# Mutating a minibinder against a plant NADH:flavin oxidoreductase

The starting design was an 88-residue minibinder against a green-plant protein containing an NADH:flavin oxidoreductase/NADH oxidase N-terminal domain. Every structure here, and every verdict on binding, came from computation rather than experiment.

Target: MHAHLHCAGTVTQPQAELYYTQRTSEGGLLITEATCTQVEGHGYPNVPGIYTPEQIEAWKPVTQAVHERGGIFFCQLWHVGRASHSEYQPGGAPPQSSSAIAISEGQVFTPQGKAESYPVPRSLEVSEIPGIVKKYATAARNSLEAGFHGVEIHAANGYLIDQFLKSSVNKRTDQYGGSITNRCRFALEVVAAVADAVGPELTGIRLSPFSSFLEATDPESLDLNLQLVDKLSEMGIVYVHAVEARIAGASDLEGPVFGTLEPLRKAFKGTFMAAGGYKRDNGIKAIEDGHADLIAYGRDFISNPDLPLRFALDAPLTQYNRDTFYTPDQVVGYTDYPSLQDGVAPKELQNALS

Starting binder: MRRRRARIDLYVEDGRLFVLPVDADTGEPLLGDPFIVALLDPRREPGITERAARFYGRVAAAQLRRRRPDITEVTIEYLRDRRRRRRR

A model of the two together, with the target as the first chain:
């Protein structure tokens, strides 16, 4: 989930406890909003981190409250890479990336909310990469200290790891660029270090093989992701969380384009989670047909805090308001959506609960 | 410290996944450990794939090892026969 929930600066706030507990079901898997592994990993205002003692302590009441309700809670570890601005960087440095290639379209918002073009990032030196890998591993250990059950490595949507995977961004000529093997190297080093730190059984990864978000594209993406997933299977990580392909203009469908993840599903030996445009019935069918083991929901989970219960009852969903997805308001569009038991649900839904 | 072996039994009953830590030698439940119950779609039997159930089993096993240093081995068993359960 890519939202700036209840955070002041880089420290999660007490309102996050209500947000996550509203969405906790017994045995339900919750994954946090993207949470930064280091100060250089920020590119949006008011995004939490998990790299300082203050941040770790602030998460503990949230994780405790989720645990008390029987939820399973994973921390999503994140570094935005080039999707940043010098005002987020120590000393005003350029953002970090695989290569010095800026995002050409769209804007980044500075910490003060000013919209600016994306800067040209700095290509990370080979000698710097072990330090970044270590910071992912430390953030993973910090997540367990903060009370999370496990971690999910954000390797998707044009952010740092995806900037190494996708050939439109990675133009390196060293051991981290060029071939599929080399472009996978950073991701696999991060996964290995995190799995060593917290155990592979508590390590998941999010991938977006066929996304063009933030101009991260790769004509070899299927072959690259097959090699990546084979290695992830050998490492024994607990899940792959893959974003479905969406073909704009080709089908006019808002739902997932079935079949594009099938080779990856077949190659991965662990739990396979699919996301992207799922509704209740096609999510159930995807599981029944063996397309995925778990289905992840984002937008509908924002507007329906009791989404698992609503699915169990085949109950109507509350429509989400896109205008509030990223508002700085600590309540509107976050904690003010009703549950079925709040008494504001439609009459038909309340009758189903009785 | 007496070394123990544990097993995580995974089974579906009445539309819920049960994740039950037991002593591997005696079959007795390990009292005091979390008992995880997942809510499944009651219209679908079993309502969950084996790999999804094993995700929960792996998390439970890791939590058990962290809480019980006397436990040196944890196995995970998925009980496919939904009409059969262990008796207490």
């Amino acid at each position: 989930m890519h939202a700036h929930l209840h955070c002041a600066g880089t420290v999660t706030q007490p309102q996050a406890e209500l947000y996550y507990t509203q969405r906790t079901s017994e045995g339900g898997l919750l994954i946090t909003e993207a949470t930064c592994t280091q100060v250089e990993g920020h590119g949006y205002p008011n995004v939490p981190g998990i790299y300082t003692p203050e941040q770790i302590e602030a998460w503990k009441p949230v994780t405790q409250a989720v645990h008390e309700r029987g939820g399973i809670f994973f921390c999503q570890l994140w570094h935005v890479g080039r999707a940043s601005h010098s005002e987020y960087q120590p000393g005003g440095a350029p953002p970090q990336s695989s290569s010095a290639i800026a995002i050409s379209e769209g804007q980044v918002f500075t910490p003060q909310g000013k919209a600016e073009s994306y800067p040209v990032p700095r290509s990370l030196e080979v000698s710097e990469i072990p330090g970044i890998v270590k910071k992912y591993a430390t953030a993973a250990r910090n997540s367990l200290e903060a009370g999370f059950h496990g971690v999910e490595i954000h390797a998707a949507n044009g952010y740092l790891i995806d900037q190494f995977l996708k050939s439109s961004v990675n133009k390196r000529t060293d051991q981290y660029g060029g071939s599929i093997t080399n472009r996978c190297r950073f991701a696999l080093e991060v996964v290995a270090a995190v799995a060593d730190a917290v155990g592979p059984e508590l390590t998941g990864i999010r991938l977006s093989p066929f996304s063009s978000f933030l101009e991260a594209t790769d004509p070899e993406s299927l072959d690259l992701n097959l090699q990546l997933v084979d290695k992830l299977s050998e490492m024994g990580i607990v899940y792959v969380h893959a974003v479905e392909a969406r073909i704009a203009g080709a089908s006019d469908l808002e739902g997932p384009v079935f079949g594009t993840l099938e080779p990856l599903r077949k190659a991965f030996k662990g739990t396979f989670m699919a996301a992207g445009g799922y509704k209740r019935d096609n999510g159930i069918k995807a599981i029944e047909d063996g397309h995925a083991d778990l289905i992840a929901y984002g937008r509908d989970f924002i507007s329906n805090p009791d989404l698992p219960l609503r699915f169990a009852l085949d109950a109507p969903l509350t429509q989400y308001n896109r205008d509030t997805f990223y508002t700085p308001d600590q309540v509107v569009g976050y904690t003010d959506y009703p549950s079925l038991q709040d008494g504001v649900a439609p009459k038909e839904l309340q009758n189903a609960l009785s | 410290m007496r070394r123990r072996r544990a097993r995580i039994d995974l089974y579906v009953e009445d539309g819920r996944l049960f994740v039950l830590p037991v002593d591997a030698d005696t079959g007795e439940p390990l009292l005091g450990d979390p008992f995880i119950v997942a809510l499944l779609d009651p219209r679908r039997e079993p309502g969950i794939t084996e790999r999804a159930a094993r995700f929960y089993g792996r998390v439970a096993a890791a939590q058990l090892r962290r809480r019980r240093p006397d436990i040196t081995e944890v196995t995970i068993e998925y009980l496919r026969d939904r009409r059969r359960r262990r008796r207490r």

The binder sat mainly on its first helix. Its F55 lay against the target's L29, F74, V238, Y239 and T271, with A52, Y56, R58 and V59 making contacts around it. In the preceding loop, R44 formed a salt bridge with target E288. Each mutant was built on, and compared with, the best design so far, the incumbent.

## 1. A52→L, F55→M, Y56→E

Scoring these mutations suggested far poorer binding. No reliable pose emerged, so there were no new contacts to inspect. The mutant enlarged a side chain facing target D293 and L294, took an aromatic ring out of a largely hydrophobic patch, and put a charge where tyrosine had touched target I72. Any of these could have hurt, and the starting design stayed.

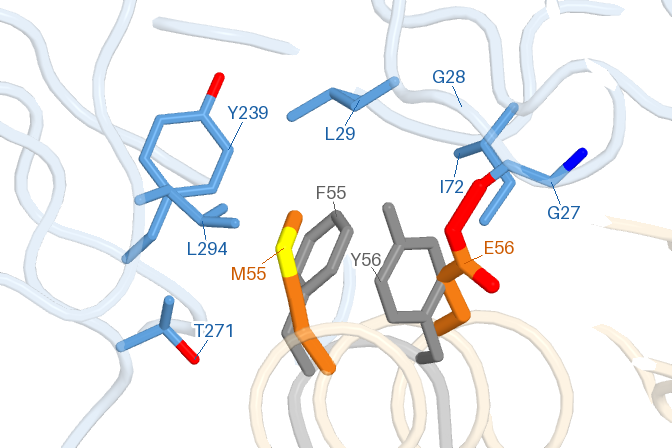
F55→M and Y56→E near target G27, L29, I72 and Y239, with old side chains gray, new ones orange and target residues blue. The close-ups each come from a single predicted structure, whose polar contacts are dashed; only those that persist from model to model count as bonds in the text.

## 2. I36→E, P42→K, R58→M

With these mutations, the predicted association deteriorated, and they were dropped. Methionine kept arginine's packing against target E201 and V238 but lost its hydrogen bond to the target's G236 backbone. The binder's new E36 grazed target E26, a like charge, while position 42 made no lasting contact either way. The lost bond was a plausible cause, though not an isolated one.

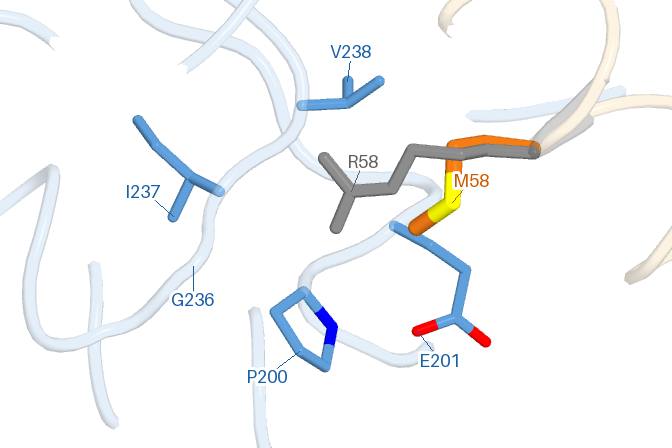
R58→M beside target E201, G236 and V238.

## 3. L40→P

The model predicted that adopting L40→P would hold the target more tightly. Leucine in this binder loop had no consistent contact, whereas with proline the backbone hydrogen-bonded to that of target A312. Proline has no amide hydrogen to donate, so its ring probably helped by shaping the loop to present a carbonyl. This mutant became the incumbent.

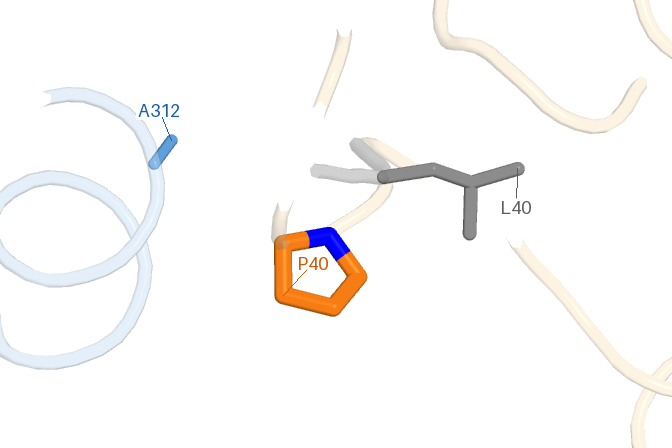
L40→P next to target A312.

## 4. V37→F, R44→E, F55→Y

Predicted affinity fell far below the incumbent's, and the mutant was discarded. It could not be placed on the target with confidence. Valine had packed against target G27, where a ring might not fit; glutamate reversed the charge that had paired with target E288; and tyrosine brought a hydroxyl to the hydrophobic patch. Their separate costs remained unknown.

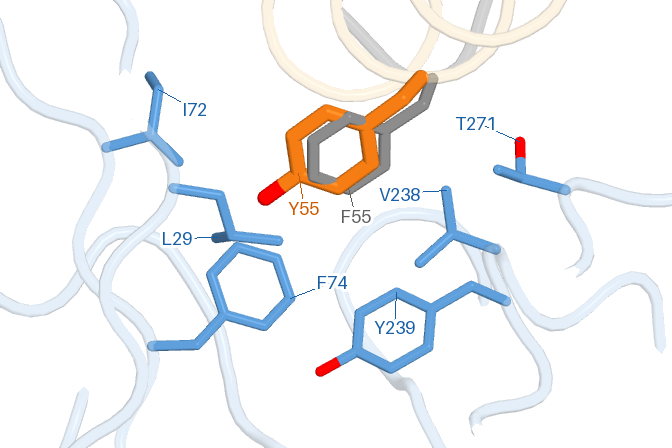
F55→Y among target L29, F74, V238 and Y239, with the mutant superimposed on the earlier design's pose.

## 5. A52→G

The computed effect on binding was about neutral. Alanine had packed against target D293 and L294, while glycine only brushed those and T271. The binder also lost R51's hydrogen bond to target G270 and V59's contact with target H149. The methyl group seemed dispensable, but the incumbent stayed.

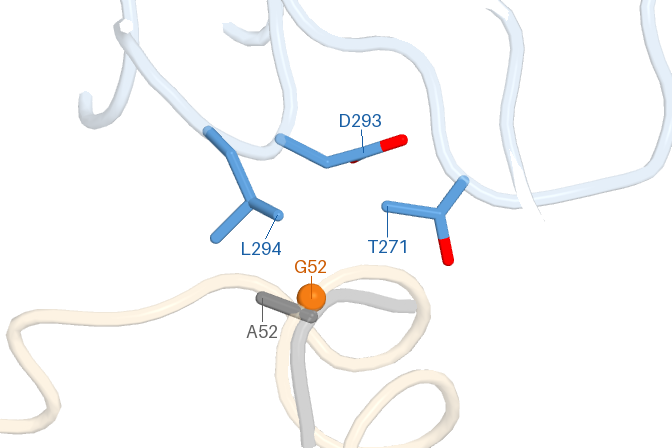
A52→G facing target T271, D293 and L294.

## 6. R58→D

Predicted binding after R58→D was much weaker, and the mutation was rejected. Aspartate still touched target E201 but lost V238 and the hydrogen bond to G236. Nearby, the binder's V59 and A62 lost contacts with target L202 and E201, respectively. A short acid cannot donate arginine's hydrogen bond and likely repelled E201.

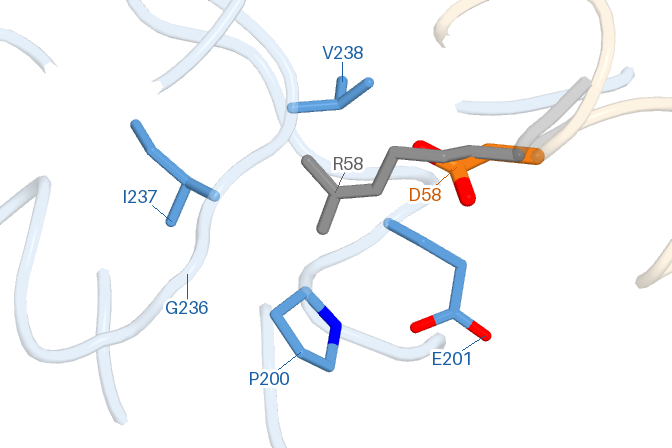
R58→D near target E201, G236 and V238.

## 7. I36→S, A52→G, Y56→W

Scoring this combination suggested better binding, and it became the incumbent. Tryptophan kept tyrosine's hydrogen bond to the target's G27 backbone but packed against L294 instead of I72. The backbone hydrogen bond at binder position 36 moved from target G27 to E26, and the binder's P40 gained contacts with target R280 and I284.

Glycine again made only glancing contact and may have left room for the larger ring. It had been neutral alone, so the gain presumably needed S36, W56 or some combination of the three.

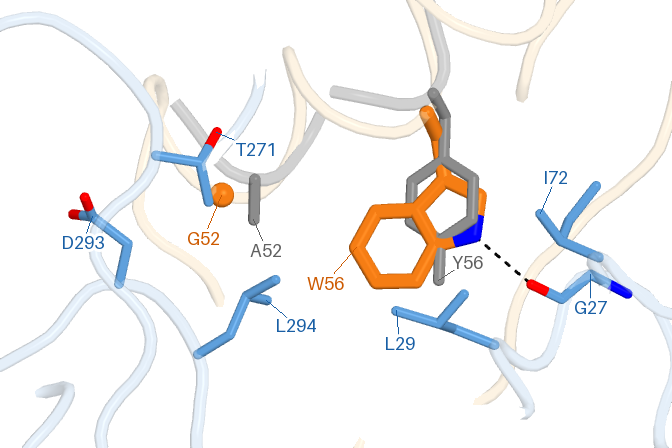
Y56→W and A52→G near target G27, I72, D293 and L294.

## 8. F18→H

With F18→H, the predicted association seemed to hold. Neither side chain on this binder strand engaged the target consistently, which probably explained the indifference. The incumbent kept F18.

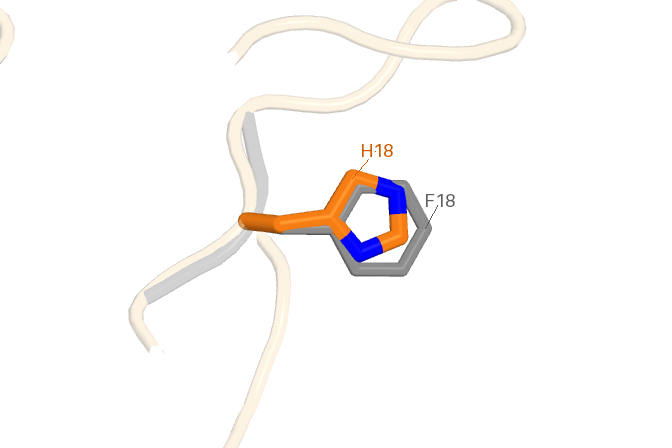
F18→H, with no target residue close enough to draw.

## 9. G52→M

Were G52→M adopted, the target was predicted to be held far more weakly, so glycine stayed. Methionine packed against target D293 and L294, and the binder's R65 gained a salt bridge to target E201. However, the binder's T49 lost its packing on target D293, and its P40 lost contacts with target R280 and F311. Since alanine and glycine had both been tolerated here, the longer side chain likely wedged the binder out of position.

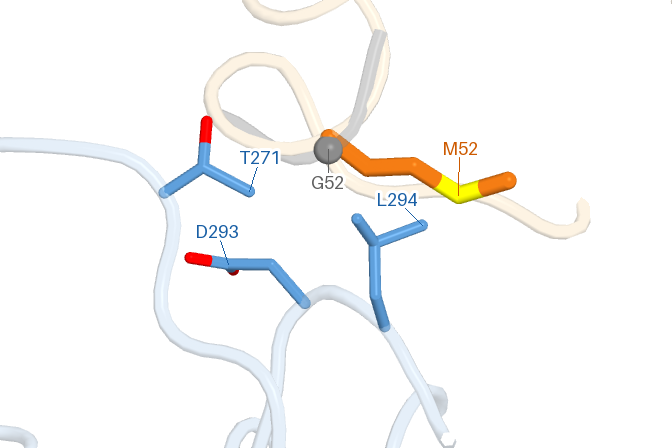
G52→M against target T271, D293 and L294.

## 10. F35→M

Predicted affinity stayed close to the incumbent's. Phenylalanine had packed against target E26 and G27, and methionine kept only G27. An aromatic ring seemed unnecessary on this part of the binder's strand, though the swap was not carried forward.

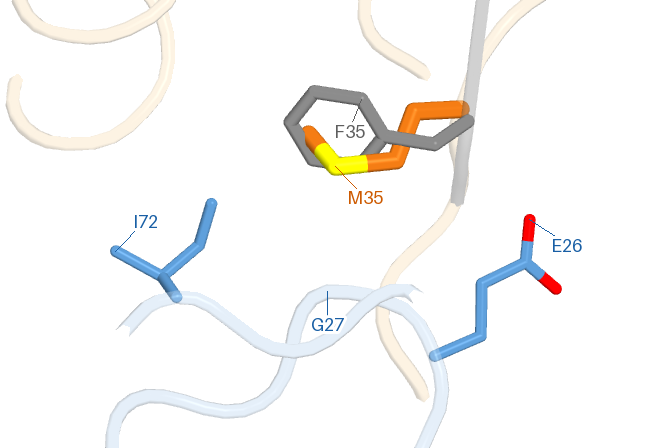
F35→M near target E26, G27 and I72.

## 11. P46→S

The modelled effect on binding was roughly neutral, leaving the incumbent in place. Proline had made no lasting contact, whereas serine touched and hydrogen-bonded to target E288. Meanwhile, the binder's R44 stopped packing against target I284 and E288, and its P40 left target F311. The gains and losses may simply have cancelled.

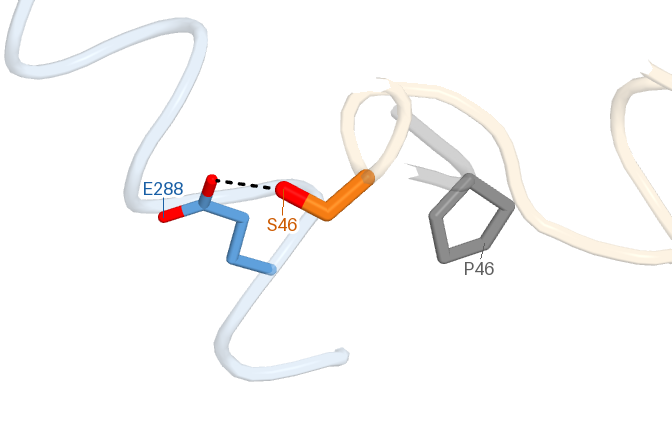
P46→S beside target E288.

## 12. D33→R, S36→A, W56→Y

Predicted binding after these mutations was weaker, and none was kept. Binder position 33 had no stable contact before or after, and A36 preserved the backbone hydrogen bond to target E26. Tyrosine returned to target I72, giving up tryptophan's contact with L294 and its hydrogen bond to G27. The binder's R16 also lost a salt bridge to target E26. This was consistent with tryptophan mattering, without isolating it.

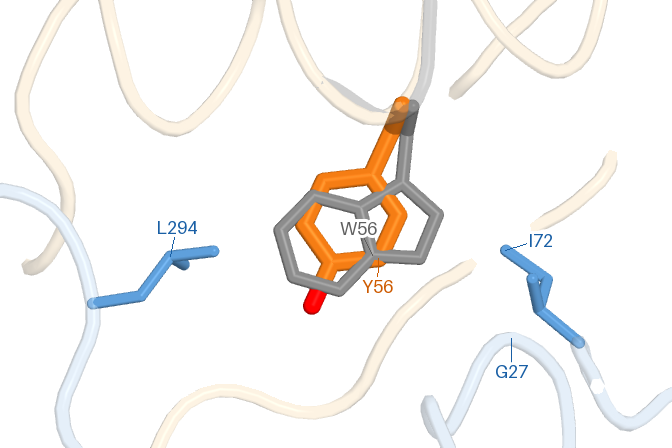
W56→Y among target G27, I72 and L294.

## 13. S36→A, P40→L, G52→A

Scoring these mutations suggested far poorer binding, so they were dropped. Leucine still packed against target I284 and F311 but lacked the backbone hydrogen bonds proline had made to R280 and A312. The binder's A36 kept its bond to target E26, and A52 packed against target D293 and L294. Given mutant 3, losing proline was the likeliest cause, although the alanines may have contributed.

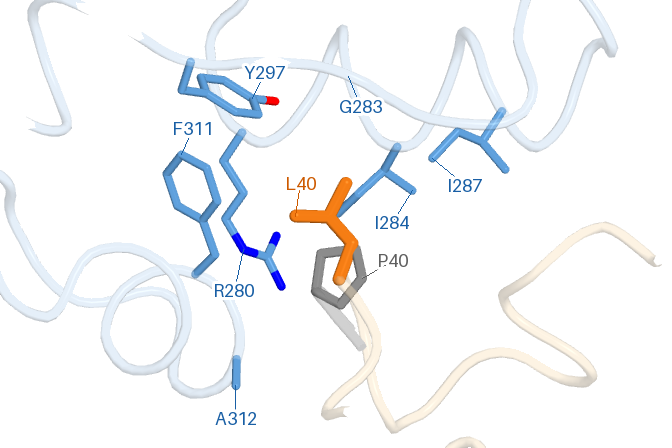
P40→L near target R280, I284, F311 and A312.

## What the predictions favored

The best design was mutant 7, carrying I36→S, L40→P, A52→G and Y56→W. It had a confidently modelled interface and was predicted to bind far better than the start.

Final binder: MRRRRARIDLYVEDGRLFVLPVDADTGEPLLGDPFSVALPDPRREPGITERGARFWGRVAAAQLRRRRPDITEVTIEYLRDRRRRRRR

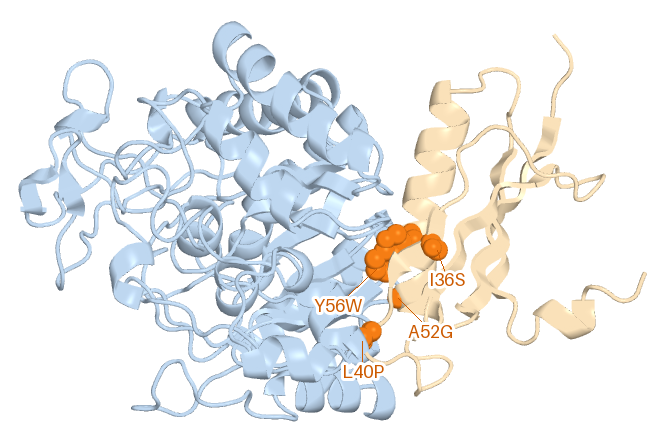
The final complex, with the target pale blue, the binder pale orange and side chains that differ from the start as orange spheres.

On the binder's helix, the predictions favored a small residue at 52, facing target D293 and L294, and arginine at 58, reaching past target E201 to the G236 backbone. F55 sat in the hydrophobic patch around target L29, F74 and V238, and W56 bridged target G27 and L294, though neither position was tested alone.

Outside the helix, they favored proline at binder position 40, with backbone hydrogen bonds to target R280 and A312. The best design also kept R44 paired with target E288 and the S36 backbone bonded to target E26, while positions 18, 35 and 46 each tolerated a substitution. The clearest things to avoid were bulk at 52, an acid at 58 and a return to leucine at 40.